Client: The target is a UBC core domain-containing protein from Bradyrhizobium, possibly one domain of it: MANANETPVPDPARGGEALERDLPLALKGRTLEEAGWCRIDALTLCVPLWSPSADFFLLRLQFHCYPEWPPSAQFVNPITKDYKLGDDDRWLPNIEAPHLRVHPNYNDQKRQLICNSTTLEFYDLRHSVEARHVWDPERHNFNHTLFTITEAMRLYYRGRQG
The binder is an 87-residue minibinder, and its starting sequence is: MKVRVTKPFKNSKGEDVTITLILEVNDDETLSSMEVSGVDKDDPDDVKDVMLTAFEILFELQMKGLFKVDGYTITIDGKDTHVEIIN

Predicted starting complex, target first:
Amino acid sequence: MANANETPVPDPARGGEALERDLPLALKGRTLEEAGWCRIDALTLCVPLWSPSADFFLLRLQFHCYPEWPPSAQFVNPITKDYKLGDDDRWLPNIEAPHLRVHPNYNDQKRQLICNSTTLEFYDLRHSVEARHVWDPERHNFNHTLFTITEAMRLYYRGRQG
Amino acid sequence: MKVRVTKPFKNSKGEDVTITLILEVNDDETLSSMEVSGVDKDDPDDVKDVMLTAFEILFELQMKGLFKVDGYTITIDGKDTHVEIIN
């Protein structure tokens, strides 16, 4: 179980193994091509997401600390597959959900935060939640992260941030 | 298709309440809307707690294909969650 008082620790070999284990579950019988997902390298996935108004976004997931900690989750510029503060705000959705917000520059730390307990950044920036919602590698996998972000966008999307 | 989901829930103040979700579910089992009750709207910690719980329930229902089955009960964290199709 992830401890909200601990700093995430990378374990790329474990992350790669866990991604290979969990990826078929998230794909639900589809290939990466059928799902439109892009595997950038052994530890990085880019997942296309569309808002209800068909606005396109690209979610980059990174698995360096996974599965003990959640995947890193960042909305990125689909051309560069990275996010540059101030330049790429049009590639961030505004999601107005009580349990999930997208911060381009959380507390002036120059860090994008998808503020939900299923993302690595939530713990890296030392947020806490009730014990029943803390990331638990025995109960959670990155499909929880994808589901939470996807459905929050579907229900609470309020346009691009830039 | 409208679905009502109810779950007994002990809130952040230690009170026994019932979370109720009213869902509009598309044919592909994605959601077009969700209304949540059983929460103190003026308590941000309670609202966040309830929304996180709601999404855990939704994940389980979607993964198990249970949005399309009427009148059943599933047990999540030792507590029964009831699902009912309403139209």
Which part of the target does it cover, and what holds it there?

Consultant: It covers a surface built from target helices and the loops beside them. The binder's helix 1 does most of the work. Near its start, Val47 and Met51 meet the target's Pro98, and Met51 also reaches His99 and Tyr156. Asp49 forms a salt bridge with Arg132 and hydrogen bonds with His133. Leu52 lies against His99 and His133. Phe55 fills a largely greasy area between His99, Thr148, Glu151, Ala152 and Leu155, while Leu58, Phe59 and Gln62 gather around Phe147. Outside the helix, Phe9 and Lys10 on strand 1 touch Arg132, Thr30 and Leu31 in a loop meet Arg154 and Leu155, and Met34 on strand 3 also meets Leu155.

Client: How are the effects of mutations judged?

Consultant: Structures and outcomes alike are computed, not measured: each mutant is judged by comparing how a structure prediction model scores its interface with how it scores that of the running best. Whether any of these proteins really binds is unknown.

Client: Start with a double mutant on helix 1, E56R with F59Q. What happens?

Consultant: It is predicted to bind far worse than the starting design, which remains the running best. Before the change, Glu56 has no steady partner on the target, while Phe59 lies against Asn143, His144 and Phe147. With both mutations, the model finds no docked arrangement it trusts, so there are no new contacts to read. Swapping an aromatic ring for a polar amide probably weakens the grip around Phe147, but the two mutations are not separated here.

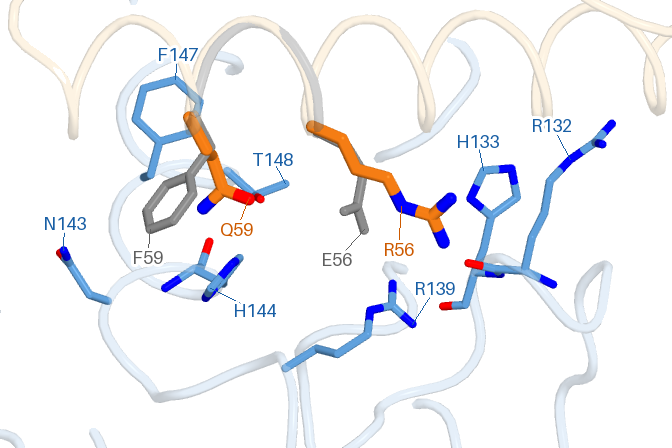
E56R and F59Q laid onto the earlier design's pose, with the old side chains in gray, the new ones in orange, and target residues including Arg139, Asn143, His144 and Phe147 in blue. Only one of the repeated predictions is pictured each time, with dashes for its possible hydrogen bonds; the discussion ignores those that don't recur across predictions.

Client: Next, M34V on strand 3 together with M51N on helix 1?

Consultant: This mutant, too, is predicted to bind far worse, and the running best is unchanged. Met34 starts out against the target's Leu155, and Met51 against Pro98, His99 and Tyr156. Neither replacement can be placed with confidence. M51N puts a polar side chain where a greasy one was, which may be the costlier change, though M34V also trims a hydrophobic contact and the pair cannot be untangled.

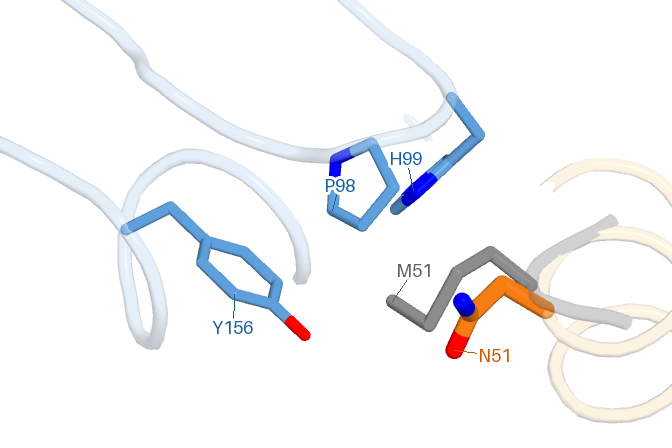
M51N beside the target's Pro98, His99 and Tyr156.

Client: What about F55Y alone, in the middle of helix 1?

Consultant: One added hydroxyl, and the mutant is predicted to bind far worse; the running best stays as it is. Phe55 touches His99, Thr148, Glu151, Ala152 and Leu155. Tyr55 keeps His99 and Glu151 and picks up Phe147, but loses Thr148, Ala152 and Leu155. Elsewhere, the binder's Leu31 lets go of Leu155 and Lys48 lets go of His99. The likely reason is that a polar group is poorly suited to the greasy surface around Ala152 and Leu155.

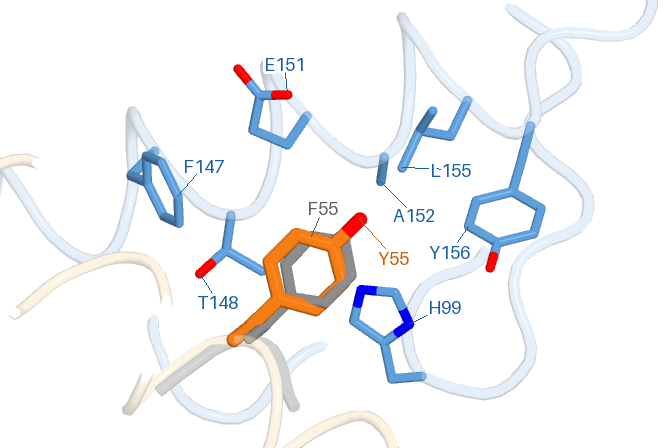
F55Y with the target's His99, Phe147, Thr148, Glu151, Ala152, Leu155 and Tyr156.

Client: Now S12Y, in a loop, with D49H on helix 1?

Consultant: The pair is predicted to bind far worse, so neither mutation is carried forward. Ser12 only grazes the target's Glu130, whereas Asp49 holds Arg132 through a salt bridge and His133 through hydrogen bonds. The model offers no reliable pose for the mutant. Losing the negative charge that faces Arg132 is a plausible cause, but a bulky Tyr arrives at position 12 at the same time and may share the blame.

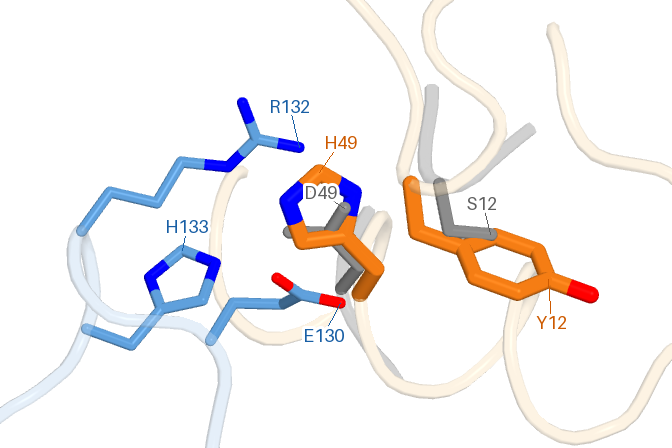
S12Y and D49H laid onto the earlier design's pose, near the target's Glu130, Arg132 and His133.

Client: Take positions 56 and 59 again, this time as E56Q with F59A.

Consultant: Predicted to bind worse, this mutant leaves the running best in place. It also docks differently. Phe59 had been against Asn143, His144 and Phe147; in the new pose Ala59 sits against the target's Pro78, Ile79 and Trp91, and Gln56 also meets Ile79. One reading is that without a large ring at position 59 the original site loses some of its hold, though E56Q could contribute.

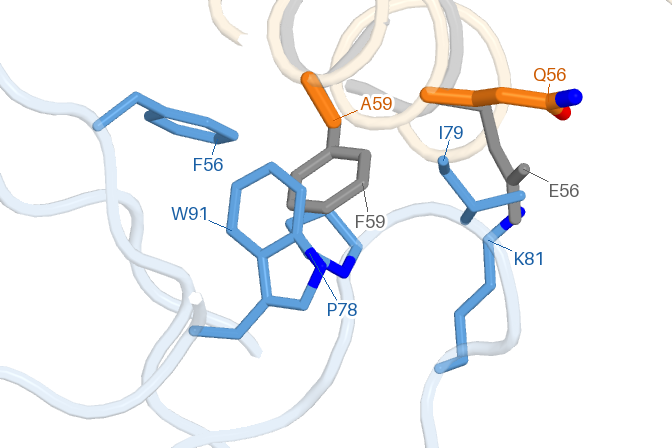
E56Q and F59A in the mutant's own pose, with the old binder laid onto it, near the target's Phe56, Pro78, Ile79, Lys81 and Trp91.

Client: And T30V in the loop, combined with E56R on the helix?

Consultant: Here the prediction is far worse binding, and the running best does not move. Thr30 touches Arg154 on the target, and Glu56 has no steady contact. No trustworthy pose emerges for the mutant. E56R places a positive charge on a helix that faces a target surface with several arginines, which may be unfavorable, but T30V comes with it and the contacts cannot settle the matter.

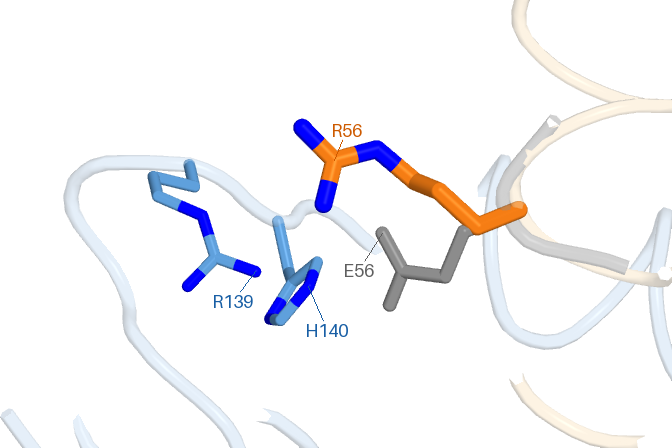
E56R laid onto the earlier design's pose, near the target's Arg139 and His140.

Client: What does L31A, in the loop, do alongside L52I on helix 1?

Consultant: It is predicted to bind worse, and the running best holds. Leu31 had been against Leu155; the smaller Ala31 only brushes Glu151, Arg154 and Leu155. Ile52 keeps the same partners as Leu52, His99 and His133. Further off, Phe9 loses Arg132 and Asp49 loses its backbone hydrogen bond to His133. The reduced greasy surface at position 31 may matter, but a share from L52I cannot be excluded.

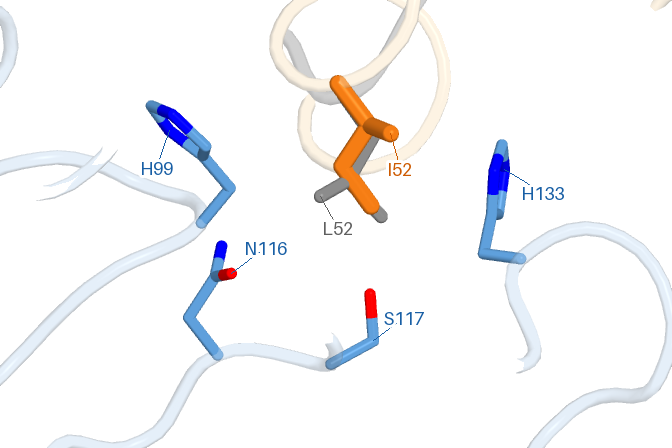
L52I with the target's His99, Asn116, Ser117 and His133.

Client: How does L52R fare when paired with F59Y, both on helix 1?

Consultant: Far worse binding is predicted, and both mutations are dropped. Leu52 had rested on His99 and His133, and Phe59 on Asn143, His144 and Phe147. The mutant has no pose the model trusts. A positive charge at position 52, in a neighborhood that includes Arg132, is a reasonable suspect, but this result alone says nothing firm about Tyr59.

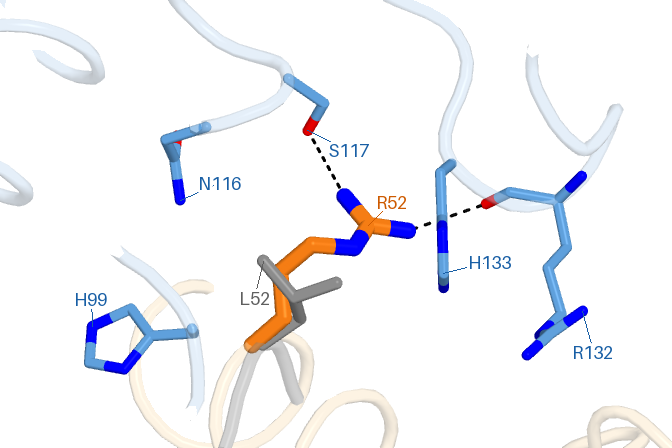
L52R near the target's His99, Asn116, Ser117, Arg132 and His133.

Client: Then F59Y with M63E, near the end of the same helix?

Consultant: The double mutant is predicted to bind better, so it becomes the running best, carrying both F59Y and M63E. Tyr59 keeps all of Phe59's partners: Asn143, His144 and Phe147. At position 63, Met had rested against the target's Lys28, and Glu now forms a salt bridge with it. Opposite charges make that a sensible exchange, and Tyr retains the aromatic ring while adding polarity near Asn143 and His144. How much each mutation contributes is not resolved.

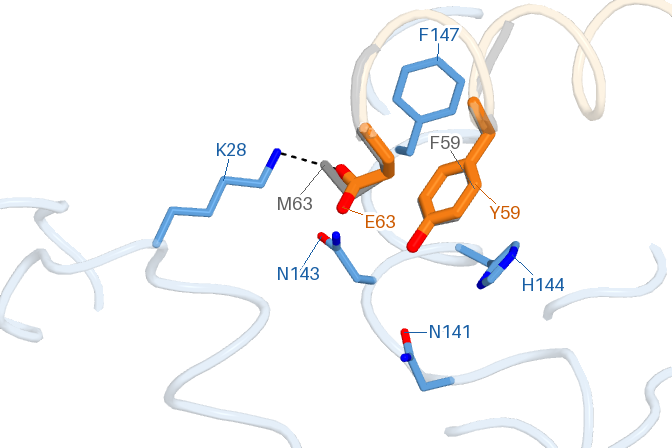
F59Y and M63E with the target's Lys28, Asn141, Asn143, His144 and Phe147.

Client: With those two mutations in place, what does N11M on strand 1 do?

Consultant: It is predicted to bind worse than the new running best, which stands. Asn11 only skims Arg132, and Met11 has no steady contact at all. The other changes are at a distance: Asp49 loses its backbone hydrogen bond to His133, and Phe55 loses Tyr156. A greasy side chain gains little beside a charged arginine, but the contacts do not show why those distant losses follow.

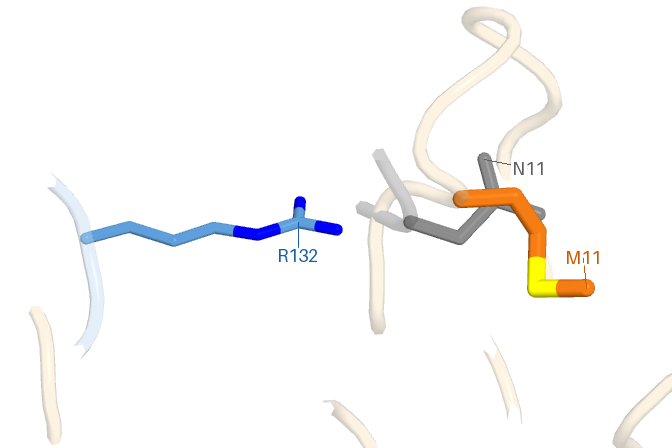
N11M near the target's Arg132.

Client: Return to position 52 on helix 1, now with L52Y.

Consultant: This single mutation is predicted to bind better, and L52Y joins F59Y and M63E in the running best. Leu52 touches only His99 and His133. Tyr52 keeps both, adds Asn116, Ser117 and Val129, and its side chain hydrogen bonds to the backbone of Ser117. The one recorded loss is Tyr59's contact with Asn143. Tyr probably suits this mixed surface because it offers both a broad ring and a polar group.

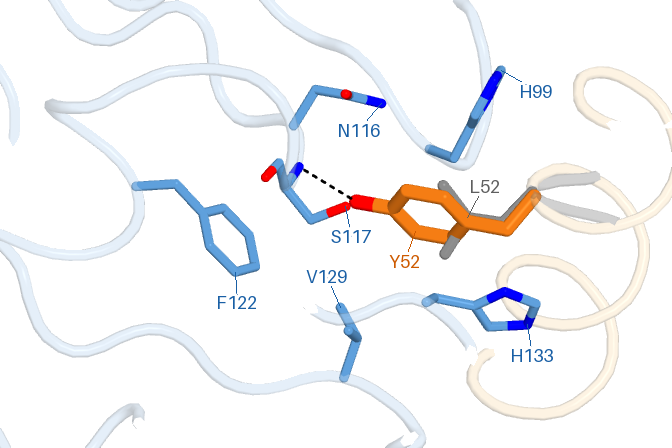
L52Y with the target's His99, Asn116, Ser117, Phe122, Val129 and His133.

Client: What if K48S and F55Y, both on helix 1, are added to that?

Consultant: They are predicted to bind far worse, and the running best keeps Lys48 and Phe55. Position 48 hardly changes: Lys and Ser both just skim Pro98 and His99. In the running best, Phe55 reaches His99, Thr148, Glu151, Ala152, Leu155 and Tyr156, but Tyr55 holds only the first three. That echoes F55Y on its own, which suggests that the hydroxyl is again the main problem.

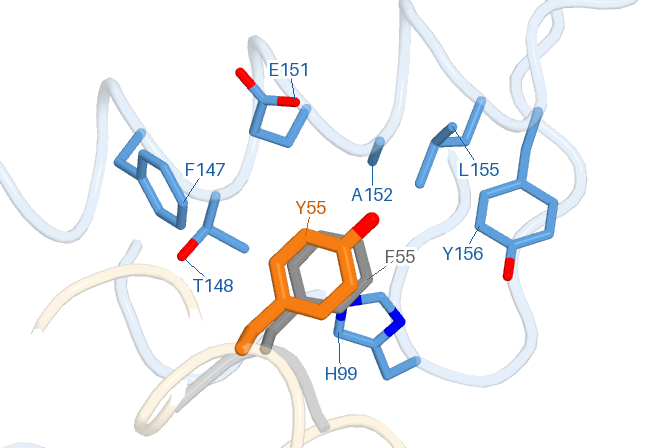
F55Y in the newer background, with the target's His99, Phe147, Thr148, Glu151, Ala152, Leu155 and Tyr156.

Client: Does L58R, further along helix 1, change anything?

Consultant: Yes: it is predicted to bind worse, and is not kept. Yet the contacts look favorable. Leu58 rests on Phe147; Arg58 still does, and adds a salt bridge with Glu151, while Lys48 gains contact with His99. The listed contacts therefore don't explain the result. Placing a charged side chain where a greasy one met Phe147 may carry a cost that the new salt bridge does not repay.

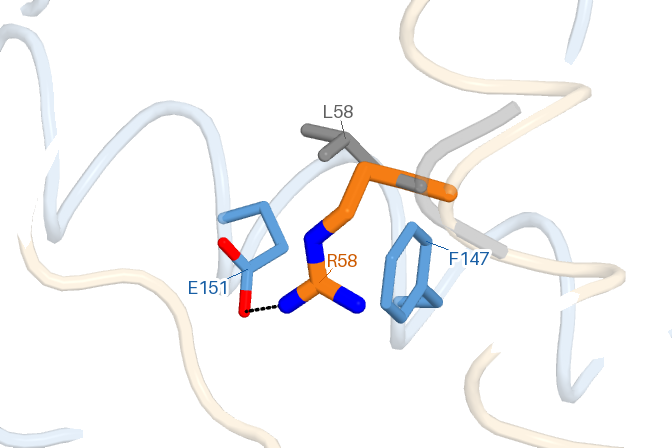
L58R with the target's Phe147 and Glu151.

Client: And L31I with D77E, both in loops?

Consultant: About the same predicted binding as the running best, which is therefore retained. Leu31 now only grazes Glu151, Arg154 and Leu155, and Ile31 does likewise. Asp77 lies at the edge of Arg132, while Glu77 lies at the edge of Arg139 instead. Both swaps preserve the character of the side chain, greasy for greasy and acidic for acidic, which fits the lack of effect.

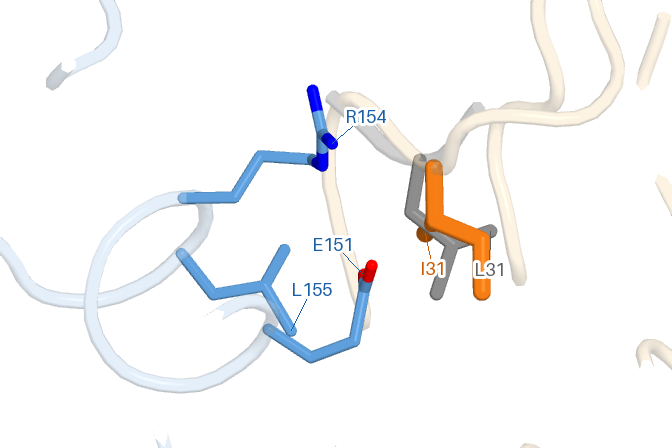
L31I with the target's Glu151, Arg154 and Leu155.

Client: Position 55 once more, with F55H?

Consultant: His here is predicted to bind worse, so Phe55 stays. Of Phe55's six partners, only His99 remains; Thr148, Glu151, Ala152, Leu155 and Tyr156 are all lost. Tyr59 regains Asn143, without rescuing the prediction. His is smaller and more polar than Phe, so it is likely a poor match for this greasy patch.

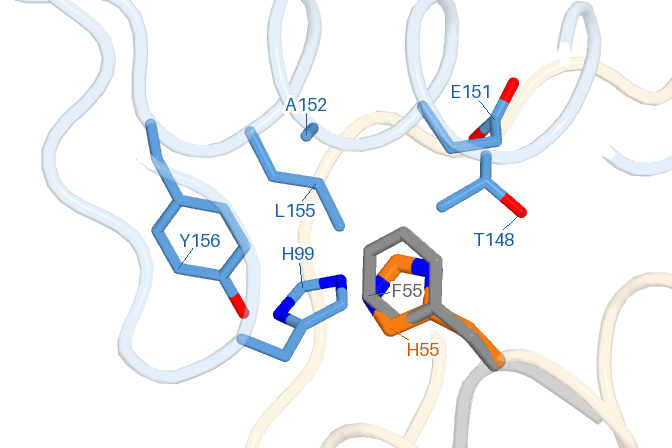
F55H with the target's His99, Thr148, Glu151, Ala152, Leu155 and Tyr156.

Client: What about E63N, at the position facing Lys28?

Consultant: No real difference is predicted, and the running best keeps Glu63. The salt bridge with Lys28 disappears, and Asn63 merely skims Asn143. The charge pair therefore seems to add little by itself. Because Met63 is not restored here, this does not settle how F59Y and M63E share their earlier gain.

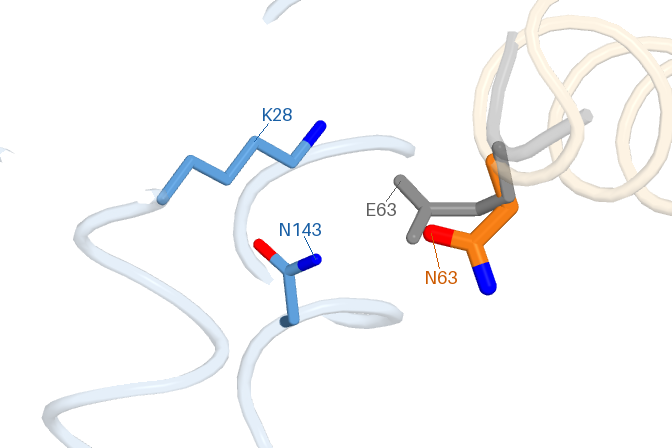
E63N near the target's Lys28 and Asn143.

Client: And K48N, earlier on the helix?

Consultant: It is predicted to bind about as well as the running best, and is not carried forward. Asn48 skims Pro98 and His99 just as Lys48 does. Asp49 is no longer listed close to the like-charged Glu130, but that relief brings no clear predicted gain. A side chain that only skims the target probably has little influence.

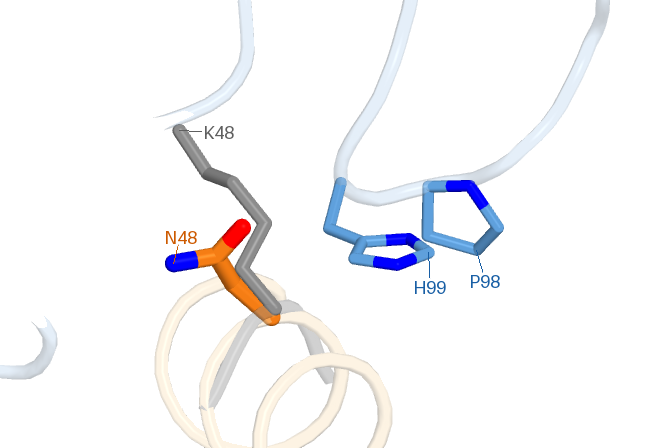
K48N near the target's Pro98 and His99.

Client: So which design is the overall best?

Consultant: The one carrying L52Y, F59Y and M63E, which is predicted to bind better than the starting design. Its sequence is: MKVRVTKPFKNSKGEDVTITLILEVNDDETLSSMEVSGVDKDDPDDVKDVMYTAFEILYELQEKGLFKVDGYTITIDGKDTHVEIIN
The model is confident in its interface, which also shows Glu56 in a salt bridge with the target's Arg139.

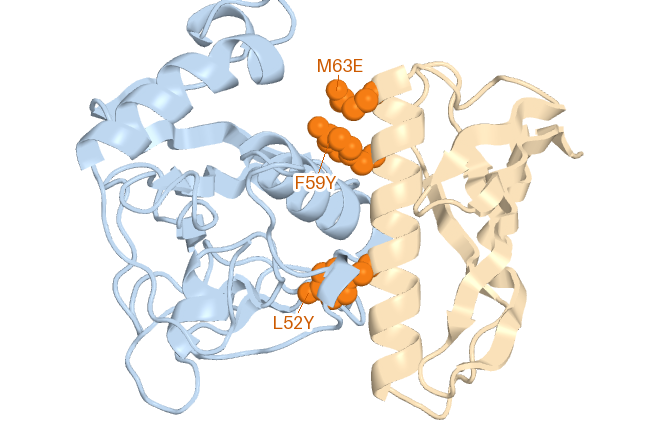
The whole final complex, with the target in pale blue, the binder in pale orange, and the side chains that differ from the start as orange spheres.

Client: What does this target want from a binder, then?

Consultant: The predictions favor one helix that is greasy at its center and more polar toward its edges. Position 55 is the clearest case: it wants Phe against Ala152, Leu155 and Tyr156, since Tyr and His are both predicted to bind worse. Position 58 favors Leu against Phe147, even over an Arg that gains a salt bridge.

Client: And where does polarity help?

Consultant: At position 52, Tyr is the best choice seen, combining ring contacts with a hydrogen bond to Ser117. Position 59 appears to want a large aromatic ring near His144 and Phe147; Tyr serves well there, though every test of that position came with a second mutation. An acid at position 49 suits Arg132 and His133, and Met51 suits Pro98, His99 and Tyr156, with the same reservation for both.

Client: What is best avoided, and where is there freedom?

Consultant: The predictions argue against putting polar groups into the patch around Phe55, and they give reason for caution about Arg at positions 52 and 56, where it was tried only in pairs. Position 48 tolerates Asn, and position 63 accepts Glu or Asn, so those are freer places to vary. At position 31, Ile does as well as Leu, while Ala, tested alongside L52I, looks less promising. An added salt bridge is no guarantee of better predicted binding: what it replaces matters too.